# Reshaping a nanobody against Salmonella exodeoxyribonuclease VIII

Our target is exodeoxyribonuclease VIII from Salmonella enterica, or a portion of it: MDTEKTKSLDTGTAFHCRVLEPEEFSKRFIIAPEFNRRTSAGKEEEKTFLEECARTGITVLTAEEGRKIEFMYQSVMALTECIAGEVDQ

Our starting binder is a 117-residue nanobody: EVQLVESGGGLVQPGRSLTLSCAASGSDFDKLAMGWYRQAPGKQRELVAAIRLGLTKYADSVKGRFTISRDNAKNSIYLQMNSLRPEDTALYYCARLIQITIEEAYWGQGTQVTVSS

Predicted starting complex, target first:
Amino acid sequence: MDTEKTKSLDTGTAFHCRVLEPEEFSKRFIIAPEFNRRTSAGKEEEKTFLEECARTGITVLTAEEGRKIEFMYQSVMALTECIAGEVDQ
Amino acid sequence: EVQLVESGGGLVQPGRSLTLSCAASGSDFDKLAMGWYRQAPGKQRELVAAIRLGLTKYADSVKGRFTISRDNAKNSIYLQMNSLRPEDTALYYCARLIQITIEEAYWGQGTQVTVSS
């Protein structure tokens, strides 16, 4: 229950923030790079990154979540441009 | 609203070094994704370098020559440009990025760097 609700709120909150409050999105969220978890160096890089994000209070989006949000964002922006262009047609 | 003030541009000879500075106003500077873009005559604007927390990103054309850094106490970022080449000639913009991985940004007015003998 809590895990499913938490995941849903984080994703929805991040997308709404991306669309409606881009300056807040840039402060509150960070899209993580893809770390090479097959190496000790890559695992340590991920650990250090996550610890710094936790310390600063920034919400981490995985690289996959970031790609999904940007895809949805670009879809909304394309629809908005289509609506504006339809006024001419 | 974030205001961005660039400085440090100028005319330099090839092989020399130059440091660009950018002061940002506003709160939460330590959380921001910041960077440098450049636009050469007849070309599109391109990302040069970006920084957020401990993450950095560089354009391939500047790796090993340029270094981005940040001083949170001064709300500033810097671009150290070494081994400058004529092809580095451009208007350099300080930018606040939406994310390092999303090259959408809020721009300053730019500072001109000209590398010529």

The site on the target includes a strand, F29 to I31, followed by loop residues P33 and F35. Around it lie helical residues such as R18, E23, F25, K27 and E70, and a helical stretch from T48 to T56 that leads to I58.

Numbering runs sequentially along each chain, without an antibody scheme. Each round makes substitutions in the working design, meaning the best binder so far. Every structure and binding effect we discuss is computed, not measured.

## Round 1: I102→H

Problem: Assume I102→H is introduced in CDR3. Is binding predicted to drop?

Solution: Yes, it is predicted to drop. Isoleucine rests against target E70, whereas histidine meets target Y73, and binder R52 and R96 lose hydrogen bonds to the target backbone. New contacts elsewhere apparently fail to compensate, so I102 stays.

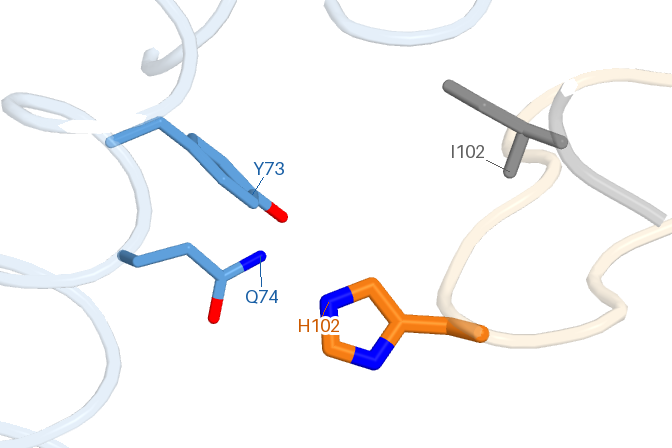
I102→H near target Y73 and Q74, with the old binder overlaid on the new pose; the old side chain is gray, the new orange and the target's residues blue. Here and below, any dashes link polar atoms that lie close in one sampled model; only those that persist from model to model count as bonds in the text.

## Round 2: D30→E

Problem: In predicted binding, is D30→E in CDR1 an improvement or a regression?

Solution: An improvement. Aspartate has no stable partner, while glutamate forms a salt bridge with target R55. Its extra methylene probably supplies the reach, and the bridge seems to outweigh the nearby negative charge of target E52. E30 enters the working design.

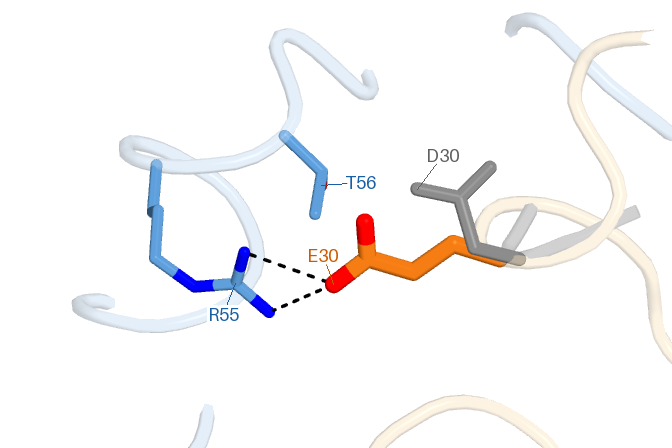
D30→E beside target R55 and T56.

## Round 3: K31→R and G54→T

Problem: What is the predicted effect of K31→R in CDR1 with G54→T in CDR2?

Solution: Improvement. Arginine lies against target I58 as lysine does, while threonine adds packing against target E52 that glycine lacks. That added surface may help, but we cannot divide the credit. Both are carried forward.

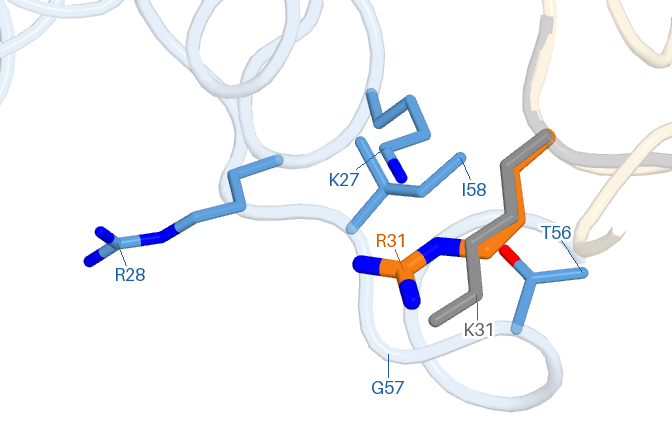
K31→R among target K27, T56 and I58.

## Round 4: T101→V and Y106→R

Problem: Suppose CDR3 receives T101→V and Y106→R. Does predicted binding fall?

Solution: No, it stays about level. Valine packs against target I31, which threonine only grazes, and arginine adds a salt bridge to the existing contact with target E23. These attractive contacts do not explain the flat result. Neither substitution is kept.

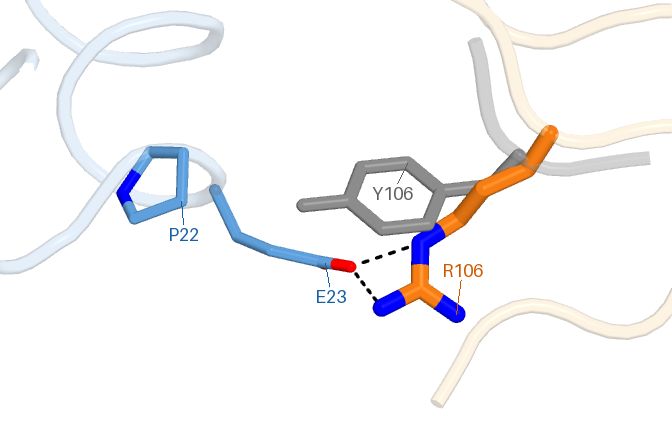
Y106→R beside target P22 and E23.

## Round 5: L55→M and T101→L

Problem: Is L55→M in CDR2, with T101→L in CDR3, predicted to advance or set back the working design?

Solution: It is a large setback. Methionine retains leucine's contacts with target P33 and F49 and adds I30, while position 101 goes from brushing target I31 to brushing E70. Binder E30 and L53 lose some packing, but the contacts hardly explain so steep a fall. We discard both.

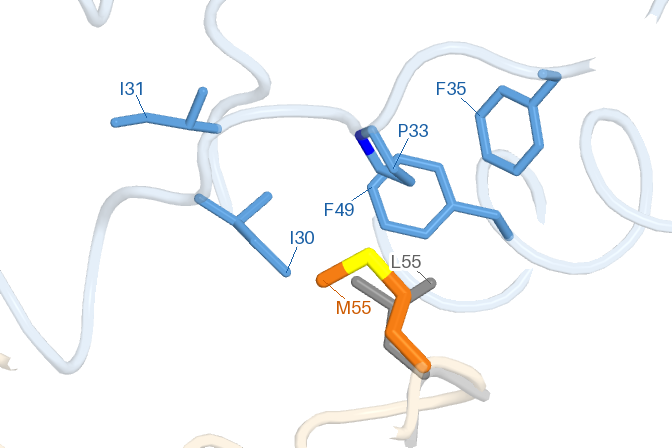
L55→M among target I30, P33 and F49.

## Round 6: R31→K and R52→I

Problem: Which word describes the predicted effect of R31→K in CDR1 with R52→I in CDR2?

Solution: Decline. Binder R52 hydrogen-bonds to the backbone of target S26, K27 and F29. Isoleucine's side chain cannot, and keeps only the packing against target I30. Lysine holds target I58 and adds contacts with T56, seemingly too little to compensate. Both arginines stay.

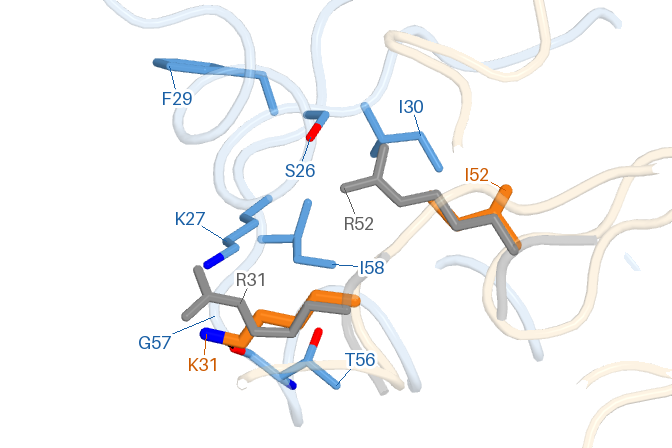
R31→K and R52→I with target S26, F29, I30 and T56.

## Round 7: L53→N and Q99→I

Problem: Assume L53→N in CDR2 and Q99→I in CDR3. Is binding expected to weaken?

Solution: Yes, sharply, and the pose shifts. Binder Q99 packs against target F25, I30 and I31 and hydrogen-bonds to the strand's backbone; isoleucine meets only target R18. Asparagine at 53 trades target C53 and I58 for F49. Either lost backbone bonding or lost hydrophobic packing could be responsible, and neither substitution is kept.

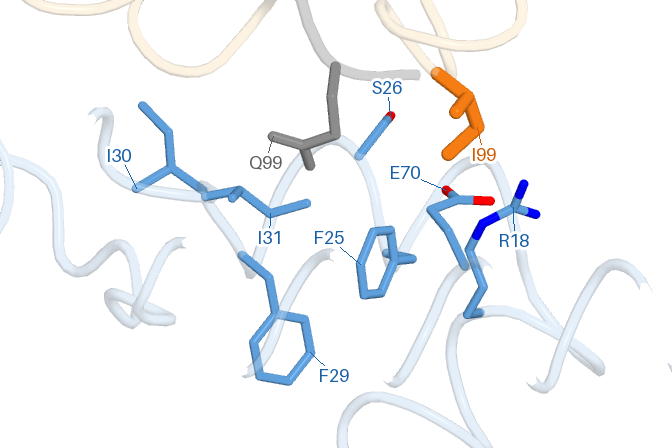
Q99→I with target R18, F25, F29 and I31.

## Round 8: T54→G and I98→P

Problem: For predicted binding, is T54→G in CDR2 with I98→P in CDR3 a gain or a loss?

Solution: A large loss. In the working design, T54 touches target E52, and I98 touches target P22 and F25. The variant has no reliable pose to compare. Proline may distort CDR3 and glycine may loosen CDR2, but that is conjecture. We keep T54 and I98.

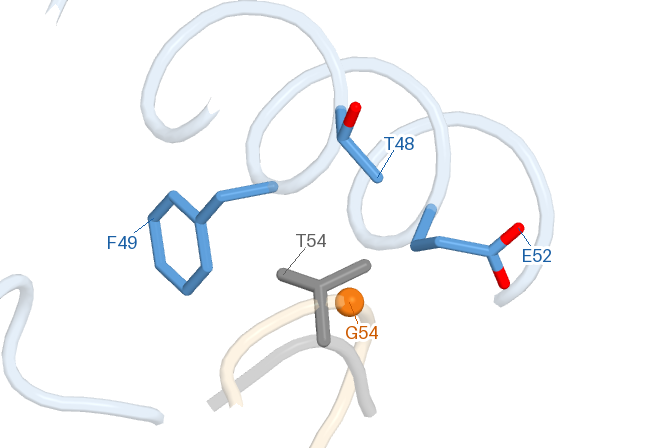
T54→G with target T48, F49 and E52.

## Round 9: R31→K and R52→Q

Problem: What change in binding is predicted for R31→K with R52→Q?

Solution: None. Lysine again gains target T56, and glutamine keeps target I30 while losing arginine's backbone bonds. Only position 52 differs from round 6, so those lost bonds cannot alone explain that decline. Perhaps a flexible, polar side chain suits this spot better than a branched, greasy one. The working design stands.

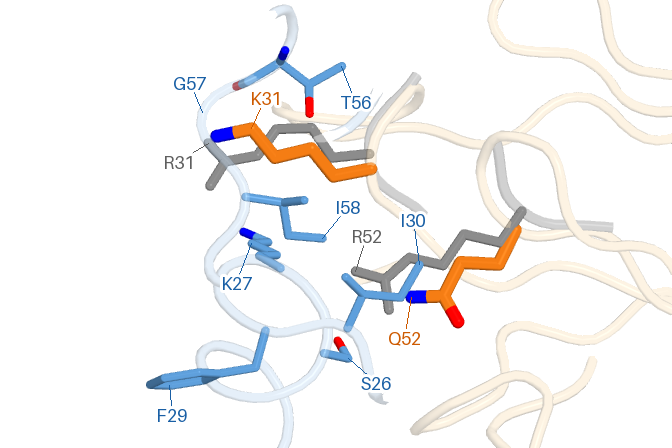
R31→K and R52→Q with target S26, F29, I30 and T56.

## Round 10: E30→N and R52→E

Problem: Suppose we introduce E30→N and R52→E. Does modelled binding drop?

Solution: Yes, it drops. Asparagine loses the salt bridge to target R55. The new glutamate still touches target I30, but cannot donate hydrogen bonds to backbone carbonyls and may repel them. Either could hurt, and we keep neither.

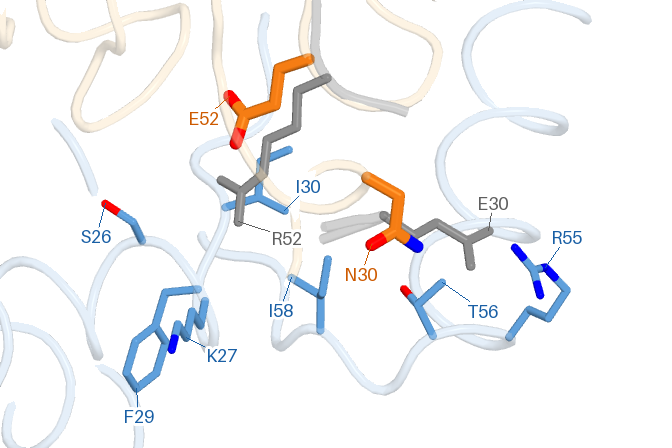
E30→N and R52→E with target S26, F29, I30 and R55.

## Round 11: T101→D

Problem: Is T101→D in CDR3 a predicted improvement or regression?

Solution: Neither; it performs on par. Threonine only skims target I31, and aspartate finds no lasting partner, which suggests this position contributes little. Binder Q99 also loses its packing against target I30 without evident cost. The substitution is not adopted here.

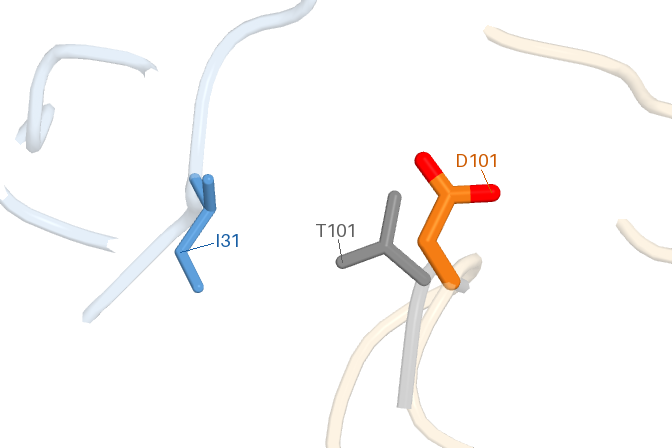
T101→D beside target I31.

## Round 12: R52→H and L55→Y

Problem: What verdict sums up predicted binding after R52→H and L55→Y in CDR2?

Solution: Decline. Histidine keeps target I30 but loses the backbone bonds, while tyrosine keeps target P33 but loses F49. Rigid rings may fit poorly here, though we cannot say which matters more. Both are dropped.

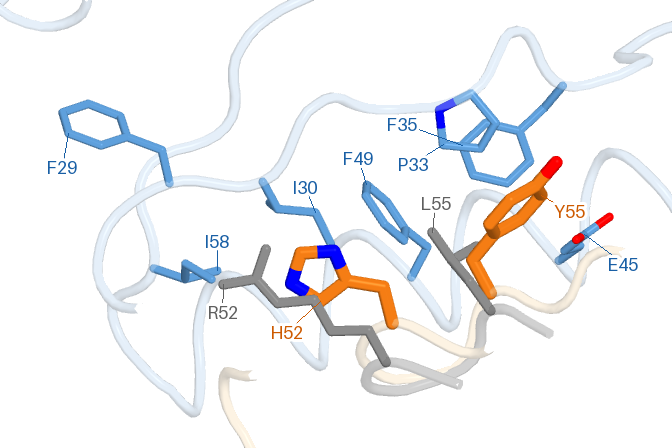
R52→H and L55→Y with target F29, I30, P33 and F49.

## Round 13: E30→S and I102→L

Problem: Assume E30→S in CDR1 and I102→L in CDR3. Is binding predicted to fall?

Solution: Yes, steeply. Short, neutral serine gives up target R55 and T56, while leucine leaves target E70 and merely grazes Y73. Binder L53 and I98 lose packing too, suggesting that the disturbance spreads. E30 and I102 stay.

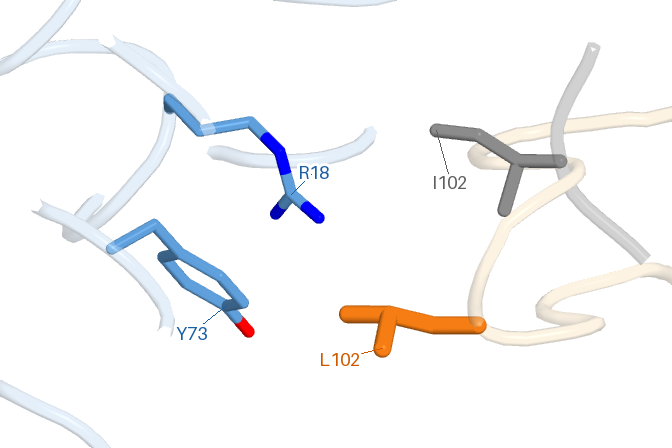
I102→L near target R18 and Y73, with the old binder overlaid on the new pose.

## Round 14: L32→Y and T101→D

Problem: In computed binding, is L32→Y in CDR1 with T101→D in CDR3 a step forward or back?

Solution: A step forward. Leucine touches only target K27. Tyrosine keeps that contact, extends over target S26 and hydrogen-bonds to E23, as suits a ring tipped with a hydroxyl. Binder R31 and L55 gain contacts, although R52 and R96 lose some backbone bonding.

Binder D101 again has no stable partner. Since it is neutral alone in round 11, tyrosine probably deserves the credit. Both join the working design.

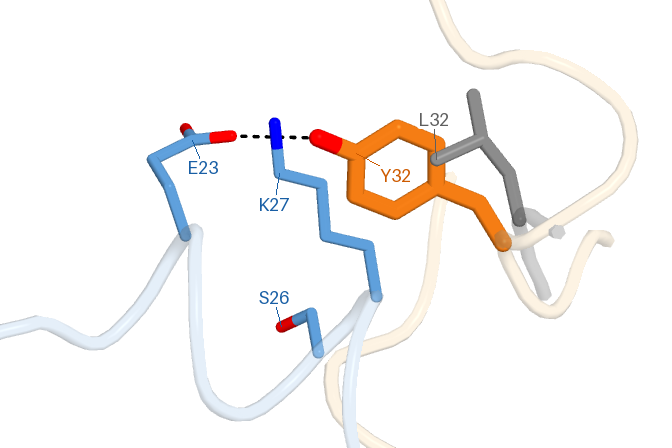
L32→Y beside target E23, S26 and K27.

## Round 15: R52→K

Problem: What effect on binding is expected from R52→K?

Solution: None. Like arginine, lysine hydrogen-bonds to the backbone of target S26 and F29 and lies against I30. Another long, positive donor apparently does the same job. With no clear gain, R52 stays.

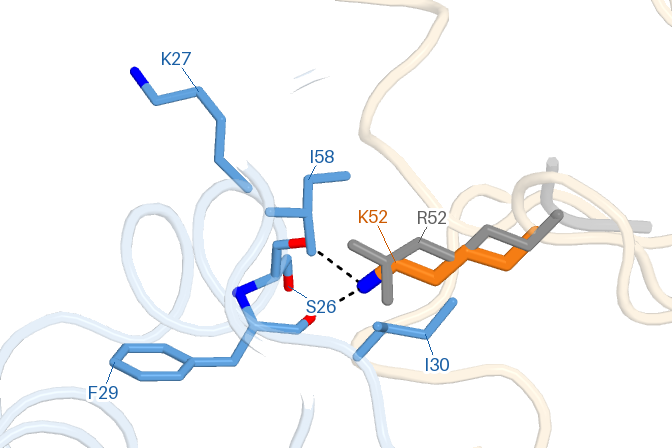
R52→K with target S26, F29 and I30.

## Round 16: R52→W and T54→S

Problem: Suppose CDR2 receives R52→W and T54→S. Does predicted binding drop?

Solution: Yes, by a wide margin. Tryptophan exchanges the backbone bonds for added packing against target F49, C53 and I58. Serine replaces packing against target T48 and E52 with hydrogen bonds to the latter. Binder E30 loses its salt bridge and L53 loses target C53, so the bulky ring may displace its neighbours, though serine could contribute. We discard both.

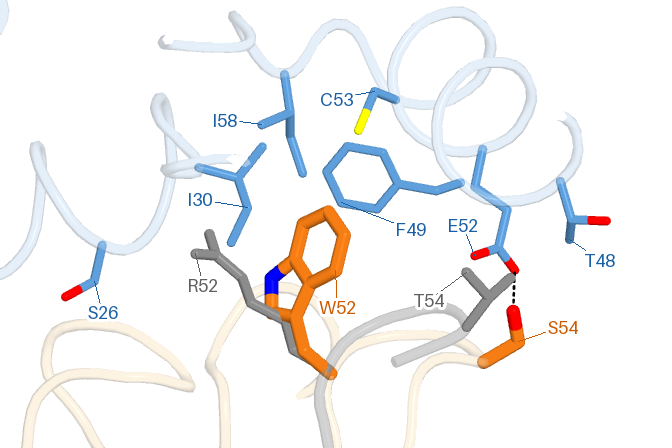
R52→W and T54→S with target I30, F49, E52 and C53.

## Round 17: E30→D and Y32→L

Problem: Are E30→D and Y32→L together a predicted improvement or regression?

Solution: A large regression. Aspartate loses the bridge to target R55, and leucine loses target E23 and S26, keeping K27. Binder R31 and L53 also release target I58. This fits rounds 2 and 14, whose CDR1 substitutions it reverses. We retain E30 and Y32.

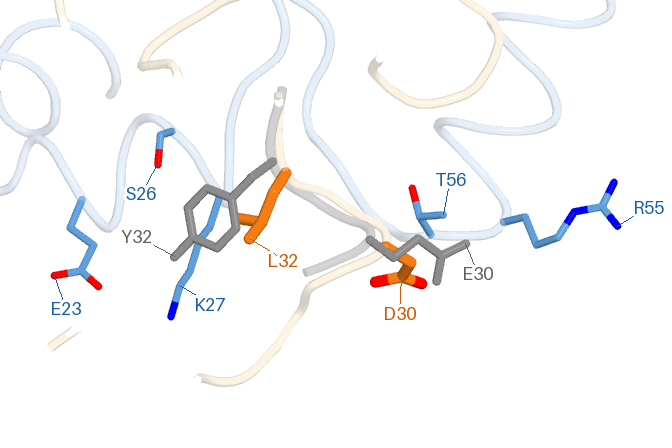
E30→D and Y32→L with target E23, S26, K27 and R55.

## What does this target want?

The best design carries D30→E, K31→R, L32→Y, G54→T and T101→D. It is predicted to bind far better than the start, with a confidently modelled interface.

Its sequence is: EVQLVESGGGLVQPGRSLTLSCAASGSDFERYAMGWYRQAPGKQRELVAAIRLTLTKYADSVKGRFTISRDNAKNSIYLQMNSLRPEDTALYYCARLIQIDIEEAYWGQGTQVTVSS

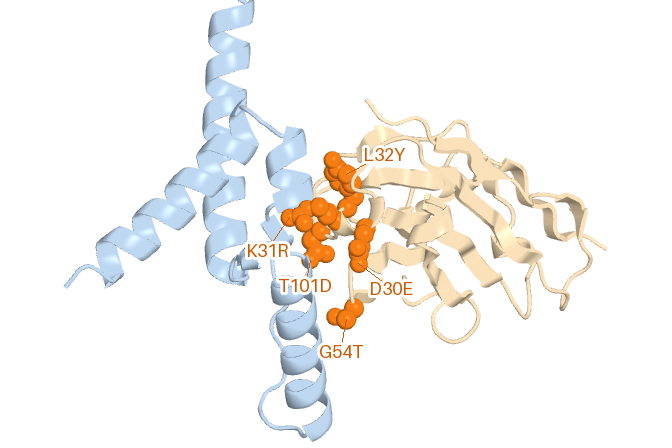
The final complex, with the target pale blue, the binder pale orange and side chains that differ from the start as orange spheres.

The predictions most clearly favor two CDR1 choices: glutamate at 30, long enough to reach target R55, and tyrosine at 32, spanning target E23, S26 and K27. Binder R31 and T54 are favored as a pair.

In CDR2, they favor arginine or lysine at 52, facing the target backbone, and tolerate glutamine. Variants with isoleucine, glutamate, histidine or tryptophan there fare worse, always alongside another substitution. Leucines at 53 and 55 cover the hydrophobic surface around target I58, P33 and F49.

In CDR3, they favor keeping I102 against target E70 and, on evidence from paired substitutions, I98 against target F25 and Q99 bonded to the target strand. Position 101 appears to contribute little. The salt bridges from binder D28 and E104 to target K27 and R18 remain untested.

Overall, the predictions argue against shortening the acid at 30, crowding CDR2 with rings, or trading backbone hydrogen bonds for hydrophobic bulk.